The target was a CheW-like domain-containing protein from Archangiaceae.

Target sequence: MAGESDEALLRRRAARYAVRGAPEALEVAEHLCFSRGTGEYALPVECLREVRPRGHVARVPGASPVVVGVFQFRGELLSAHDLAGWREPGPGARTRGEWLLVVEHGGARLGLLADAVEGIERREVGQLGAMPVMLGERGACFRGVIGAQRLLIEPERLFSTPAFFQAF

Starting binder sequence: DEDEITPEEAERLIETMDKLEEILENLPKDGKERRRYLQQYIGLAYLLRIYLKQNHPDIYEELEKKAQ

None of these binders was made or assayed, so every structure and every effect on binding is a prediction.

The first mutation was I5N, in the binder's N-terminal loop. Ile5 packed against Ala58 and Val60 of a target loop and shared a backbone hydrogen bond with the target's Arg59. The mutant was a far poorer predicted binder, and the starting design remained the incumbent. No reliable pose emerged, probably because a polar amide was a poor substitute for a hydrocarbon side chain on this nonpolar patch.

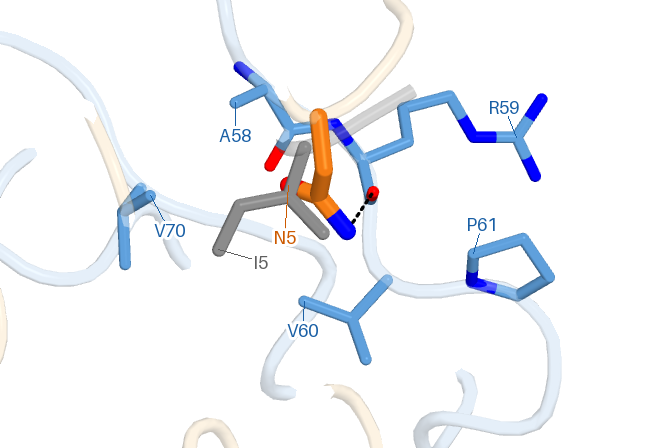
I5N near the target's Ala58, Arg59 and Val60, with the old side chain in gray, the new one in orange and target residues in blue. These views use one predicted model apiece and draw its polar contacts as dashes; only those that persist from model to model count as bonds in the text.

E9D shortened Glu9, a residue in the binder's first helix that hydrogen bonded to the target's His56. This mutant ranked about level with the incumbent and was not kept. Asp9 only grazed the target's His56, Ala58 and Leu77, suggesting that the lost hydrogen bond had contributed little.

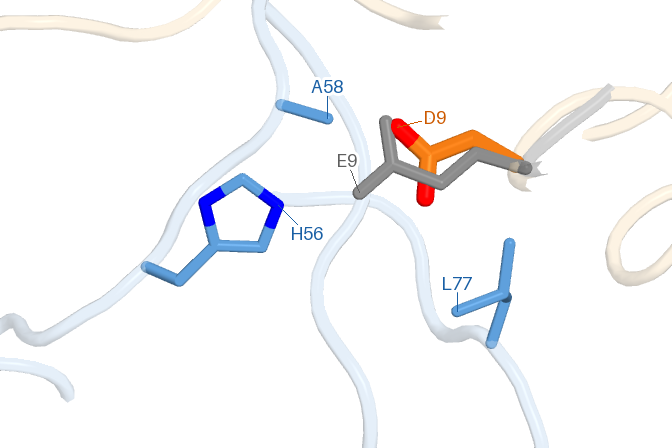
E9D beside His56, Ala58 and Leu77 of the target.

In the binder's second helix, R36F replaced an arginine that lay against the target's His105 and Phe159 and formed a salt bridge with its Glu156. The mutant was a better predicted binder and became the incumbent. Phe36 packed against all of these residues, while the binder's Lys32 picked up a salt bridge to Glu156 and its Tyr37 bonded to the backbone of the target's Gly107. A rigid aromatic ring likely suited the histidine and phenylalanine better than a flexible, charged chain did.

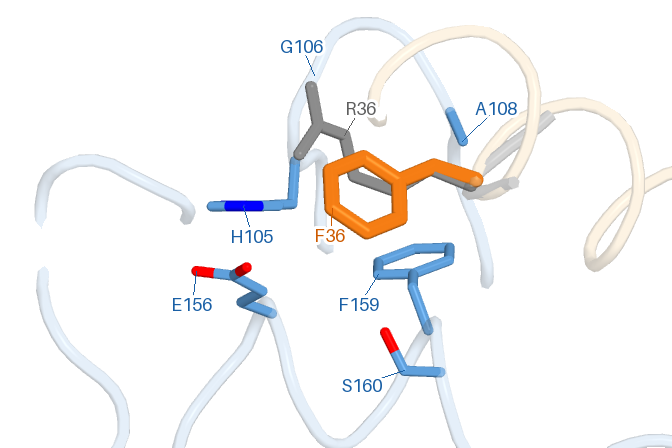
R36F with the target's His105, Glu156 and Phe159.

L44F enlarged Leu44, which rested in the second helix against Leu78 and Ser79 of a target strand. The mutant ranked far worse. Phe44 contacted the target's Val70, Leu77 and Leu78 but left Ser79, and the binder's Arg12 and Thr16 lost their packing and hydrogen bond, respectively, with Leu77. The ring apparently could not be accommodated without disturbing the neighboring helix's contacts.

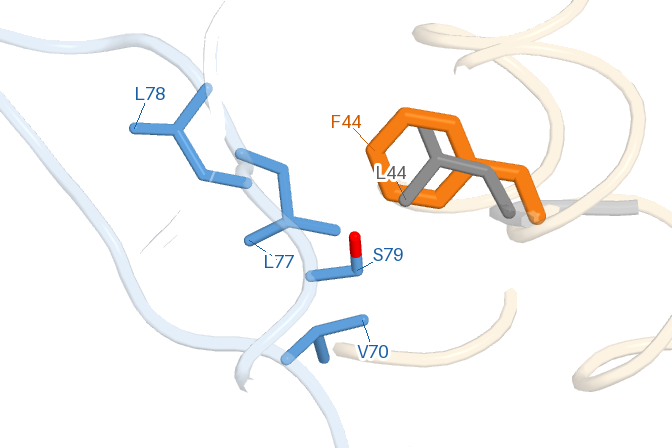
L44F near Val70, Leu77, Leu78 and Ser79 of the target.

E9D was then repeated in the design carrying Phe36, where the binder's Glu9 still bonded to the target's His56. The ranking was essentially unchanged, and the incumbent stayed. Asp9 again made only glancing contact, so the bond seemed dispensable in this background too.

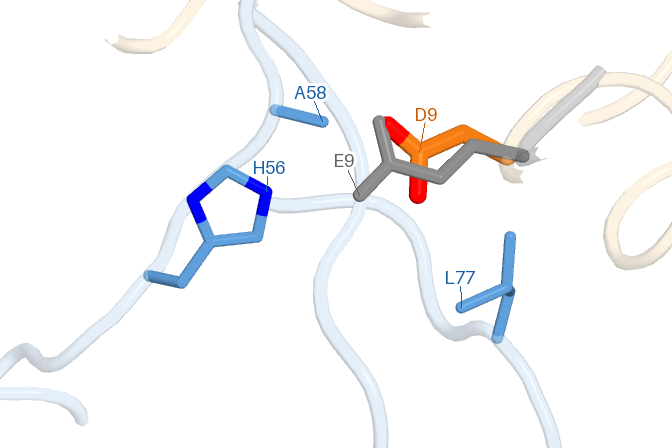
E9D with the target's His56, Ala58 and Leu77.

Q54E placed a negative charge late in the second helix, where Gln54 hydrogen bonded to the backbone of the target's Pro61. The mutant was a comparable predicted binder and was set aside. Glu54, lacking an amide to donate that bond, hardly reached Pro61, which implied that this contact was peripheral.

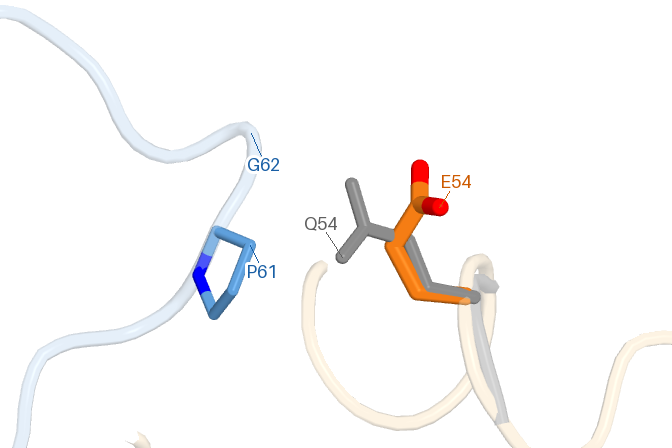
Q54E next to Pro61 and Gly62 of the target.

Y46L exchanged an aromatic residue of the second helix for an aliphatic one. Tyr46 packed against the target's Ala63, Ser64, Val67, Gln166 and Ala167 and hydrogen bonded to the Ser64 backbone. The mutant ranked far worse, and its position on the target could not be modelled with confidence. Leucine probably lacked both the reach to bridge these separate stretches of the target and the hydroxyl to bond with them.

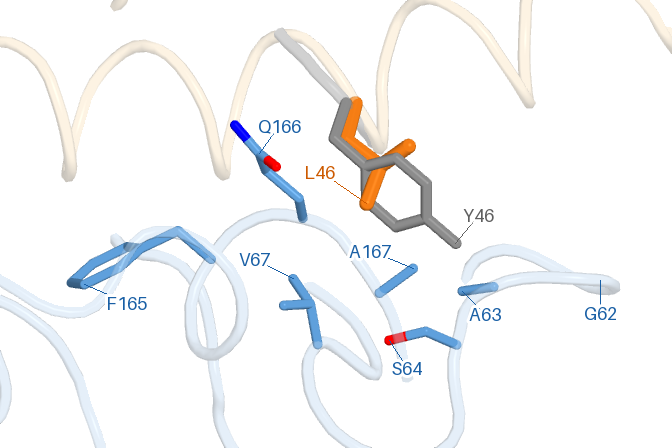
Y46L among the target's Ala63, Ser64, Val67, Gln166 and Ala167.

Gln40, also in the second helix, lay against the target's Ala108 and Arg109 and bonded to the Arg109 backbone. Mutating it with Q40D gave a far poorer predicted binder. Asp40 kept a backbone bond and even added a salt bridge to Arg109, but it no longer packed on Ala108, and the binder's Arg12 and Thr16 lost their contacts with the target's Leu77. The salt bridge evidently did not make up for the loss of glutamine's fit and neutral amide.

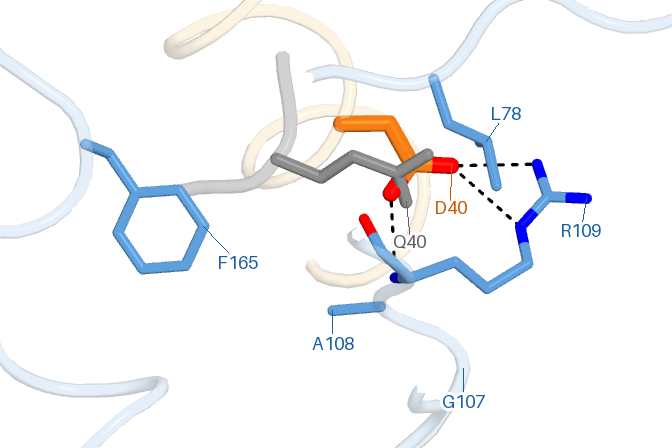
Q40D with Ala108 and Arg109 of the target.

L44K introduced a long, positively charged side chain where the binder's Leu44 met the target's Leu78 and Ser79. This mutant ranked far worse and yielded no dependable pose. Burying a charge there was probably costly. Together with L44F, the result suggested that the site needed both the nonpolar character and the shape of leucine.

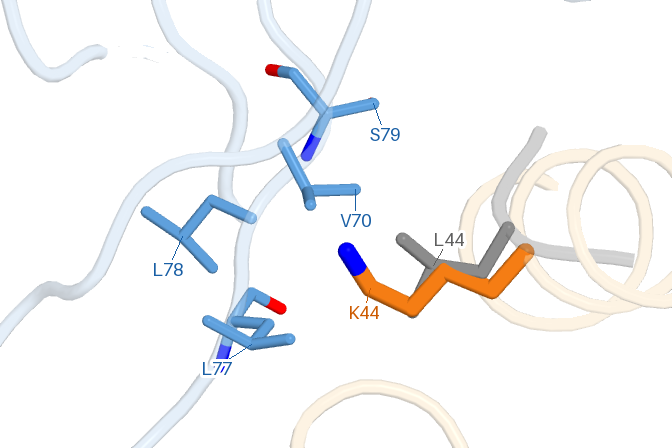
L44K, laid onto the earlier design's pose, near the target's Leu78 and Ser79.

E9M substituted a nonpolar side chain for the binder glutamate that bonded to the target's His56. The ranking hardly moved, and Glu9 was retained. Met9 packed on the target's Ala58 and Leu77, while the binder's Ile5 lost contact with Ala58. Position 9 thus appeared to tolerate quite different chemistries without benefiting from them.

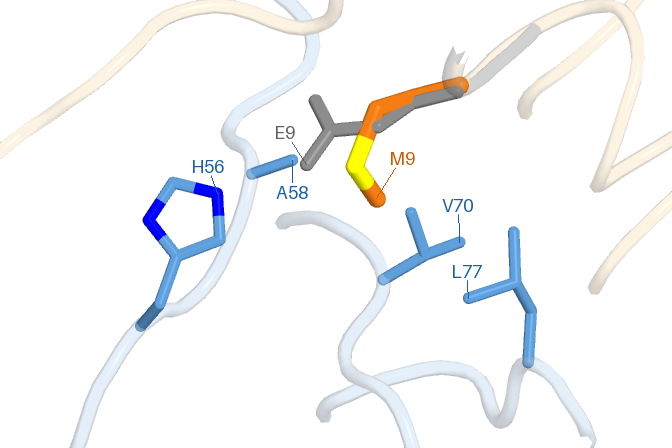
E9M beside His56, Ala58 and Leu77 of the target.

I42V trimmed a methyl group from Ile42 in the second helix, which only brushed the target's Phe165 and Gln166. The mutant was neither a better nor a poorer predicted binder to any clear degree, and the incumbent stood. Val42 made the same faint contacts, as expected of a position at the margin of the interface.

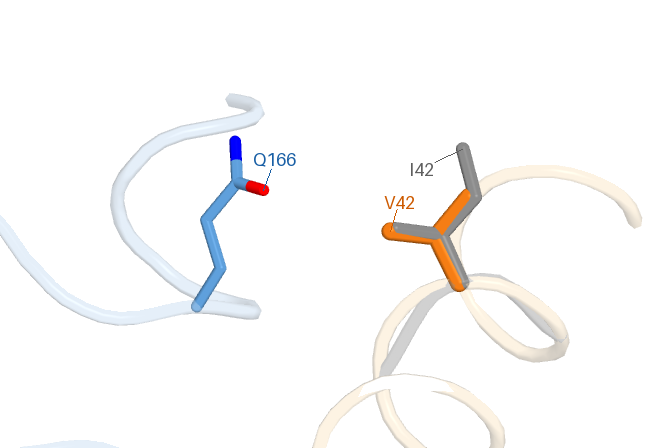
I42V near the target's Gln166.

E33L removed the charge from Glu33, which sat in the second helix against the target's Gly106. This mutant ranked about the same and was not adopted. Leu33 also lay against Gly106, while the binder's Tyr37 lost its bond to the target's Gly107. With no side chain, the glycine presumably offered leucine little extra surface to bury.

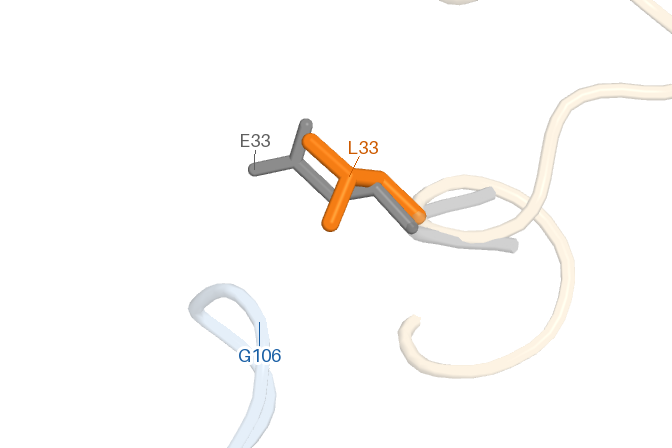
E33L beside Gly106 of the target.

L47V shortened a second-helix leucine that packed against the target's Val60, Val67, Gly69 and Ser79. The mutant was a poorer predicted binder. Val47 gave up those contacts and met the target's Val70 instead, and the binder's Tyr46 shifted its hydrogen bond from the backbone of the target's Ser64 to that of Ala63. Valine probably failed to fill the space that leucine had occupied.

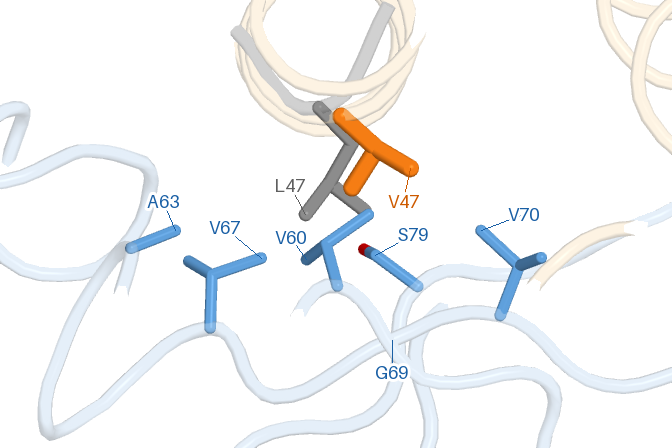
L47V among the target's Val60, Val67, Gly69, Val70 and Ser79.

L47F put an aromatic ring in place of the same binder leucine, amid the target's Val60, Val67, Gly69 and Ser79. It ranked far worse, with no trustworthy model of the complex. Since both a smaller and a larger nonpolar residue fared worse, the pocket seemed to select for size and shape as well as hydrophobicity.

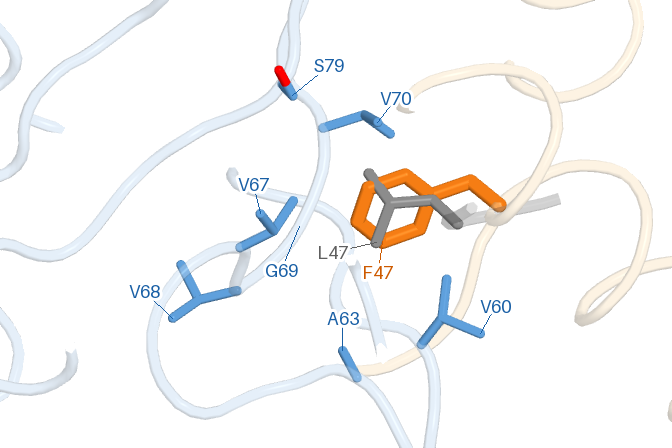
L47F with Val60, Val67, Gly69 and Ser79 of the target.

One helical turn farther along, I50Y replaced an isoleucine that packed on the target's Val60 and Gly62. The mutant was a similar predicted binder and did not displace the incumbent. Tyr50 kept those contacts, reached the target's Ala63 and bonded to the Gly62 backbone. However, the binder's Tyr46 lost contact with the target's Val67, and its Leu47 with Ser79, so gains and losses may have cancelled.

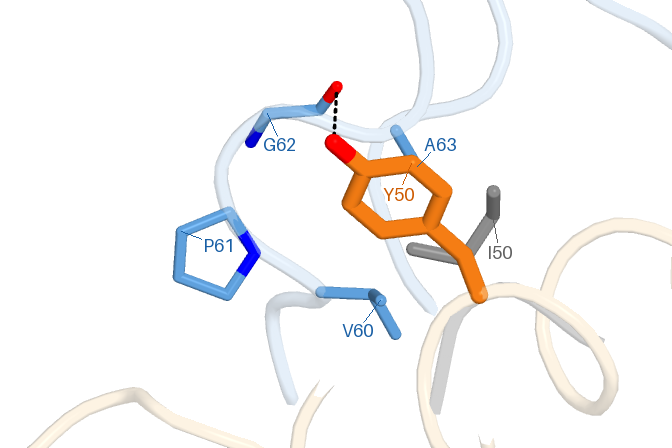
I50Y beside the target's Val60, Gly62 and Ala63.

I5Y altered the binder's N-terminal loop, where Ile5 lay along the target's Ala58, Arg59 and Val60 and bonded backbone to backbone with Arg59. A far poorer predicted binder resulted, and no credible pose was found. A flat, hydroxyl-bearing ring probably could not reproduce the fit of the branched aliphatic side chain.

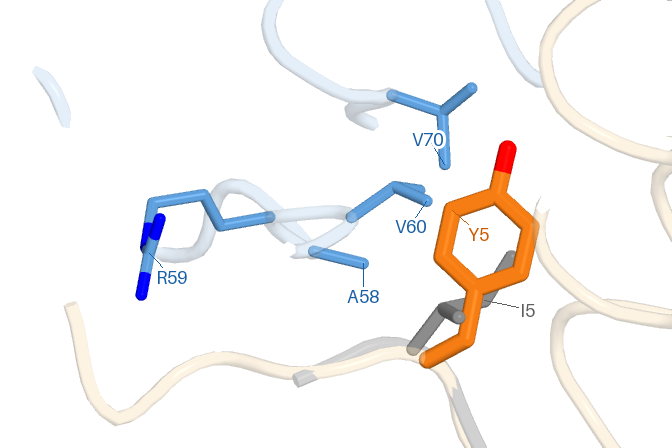
I5Y near Ala58, Arg59 and Val60 of the target.

Q40W placed a bulky indole where the binder's Gln40 packed on the target's Ala108 and Arg109 and bonded to the Arg109 backbone. The mutant ranked far worse. Trp40 still touched Ala108 but abandoned Arg109, packing on the target's Leu78 and bonding to the Leu77 backbone instead. Like Asp40, it formed new interactions that apparently could not replace glutamine's combination of packing and hydrogen bonding.

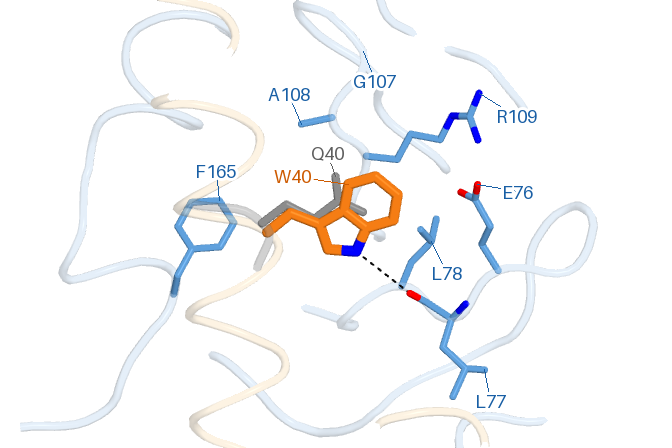
Q40W among the target's Leu77, Leu78, Ala108 and Arg109.

T16Q lengthened a polar residue in the first helix, Thr16, which hydrogen bonded to the backbone of the target's Leu77. The mutant ranked better and became the incumbent, carrying both Gln16 and Phe36. Gln16 preserved the bond and also packed against the target's Glu76 and Leu77, while the binder's Leu13 took over from Arg12 in packing on Leu77. The longer side chain likely covered more of the strand while still satisfying its backbone.

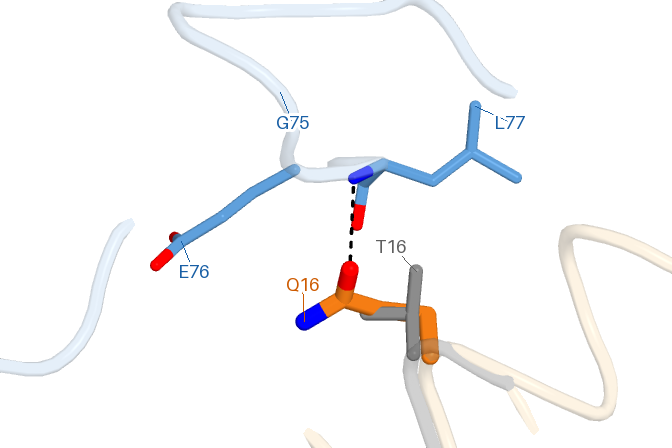
T16Q beside Glu76 and Leu77 of the target.

I5W introduced tryptophan in place of the binder's Ile5, which still lay along the target's Ala58, Arg59 and Val60. This mutant was a poorer predicted binder and was not kept. Trp5 bonded to the backbones of Ala58 and Arg59 and packed on Ala58, Val60 and the target's Val70. Meanwhile, the binder's Glu4 lost contact with the target's Pro61, and its Tyr46 with Ser64. Isoleucine again seemed the closer fit, although the contacts did not explain why tryptophan held a pose when the smaller tyrosine had not.

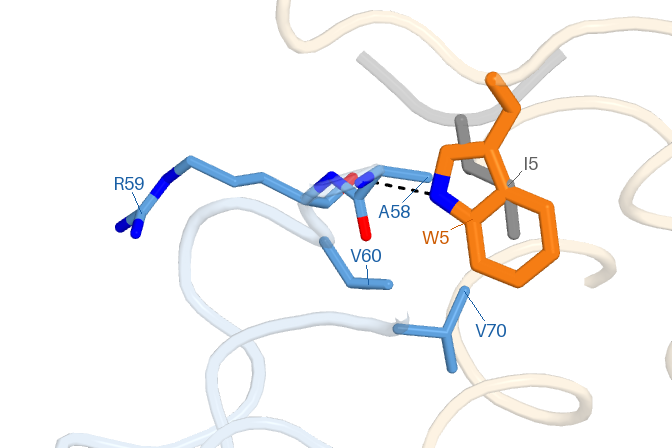
I5W with the target's Ala58, Arg59, Val60 and Val70.

The best design overall combined R36F and T16Q. It was a far better predicted binder than the starting design, and its interface was modelled with confidence.

Final binder sequence: DEDEITPEEAERLIEQMDKLEEILENLPKDGKERRFYLQQYIGLAYLLRIYLKQNHPDIYEELEKKAQ

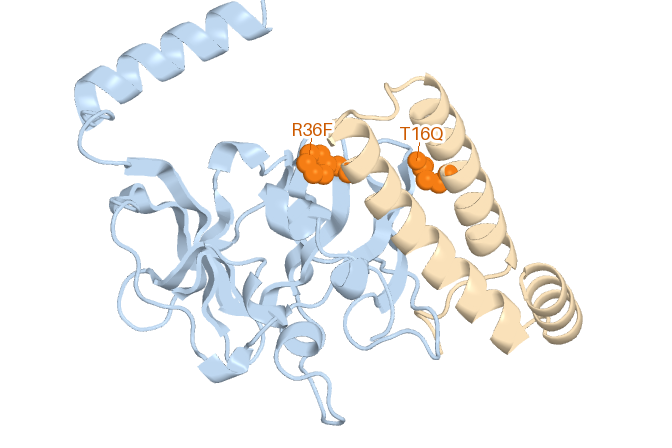
The whole final complex, with the target in pale blue, the binder in pale orange and the side chains that differ from the start as orange spheres.

Against this target, the predictions favored closely fitting aliphatic side chains at three binder positions: Ile5 on the target's Ala58 to Val60, Leu44 at its Ser79, and Leu47 among its Val60, Val67 and Gly69. They favored aromatic rings at two others, with Phe36 against the target's His105 and Phe159, and Tyr46 spanning its Ser64 loop and C-terminal tail. Neutral glutamines were preferred at binder positions 16 and 40, where they could both pack and bond to the backbones of the target's Leu77 and Arg109, respectively. Binder positions 9, 33, 42, 50 and 54 tolerated the mutations tried but gained nothing clear from them.

The changes to avoid, by the same predictions, were aromatic rings at binder positions 5, 40, 44 and 47, a polar amide at 5, a charge at 40 or 44, and smaller side chains at 46 or 47. A new salt bridge or hydrogen bond was not enough when it came at the expense of the surrounding fit.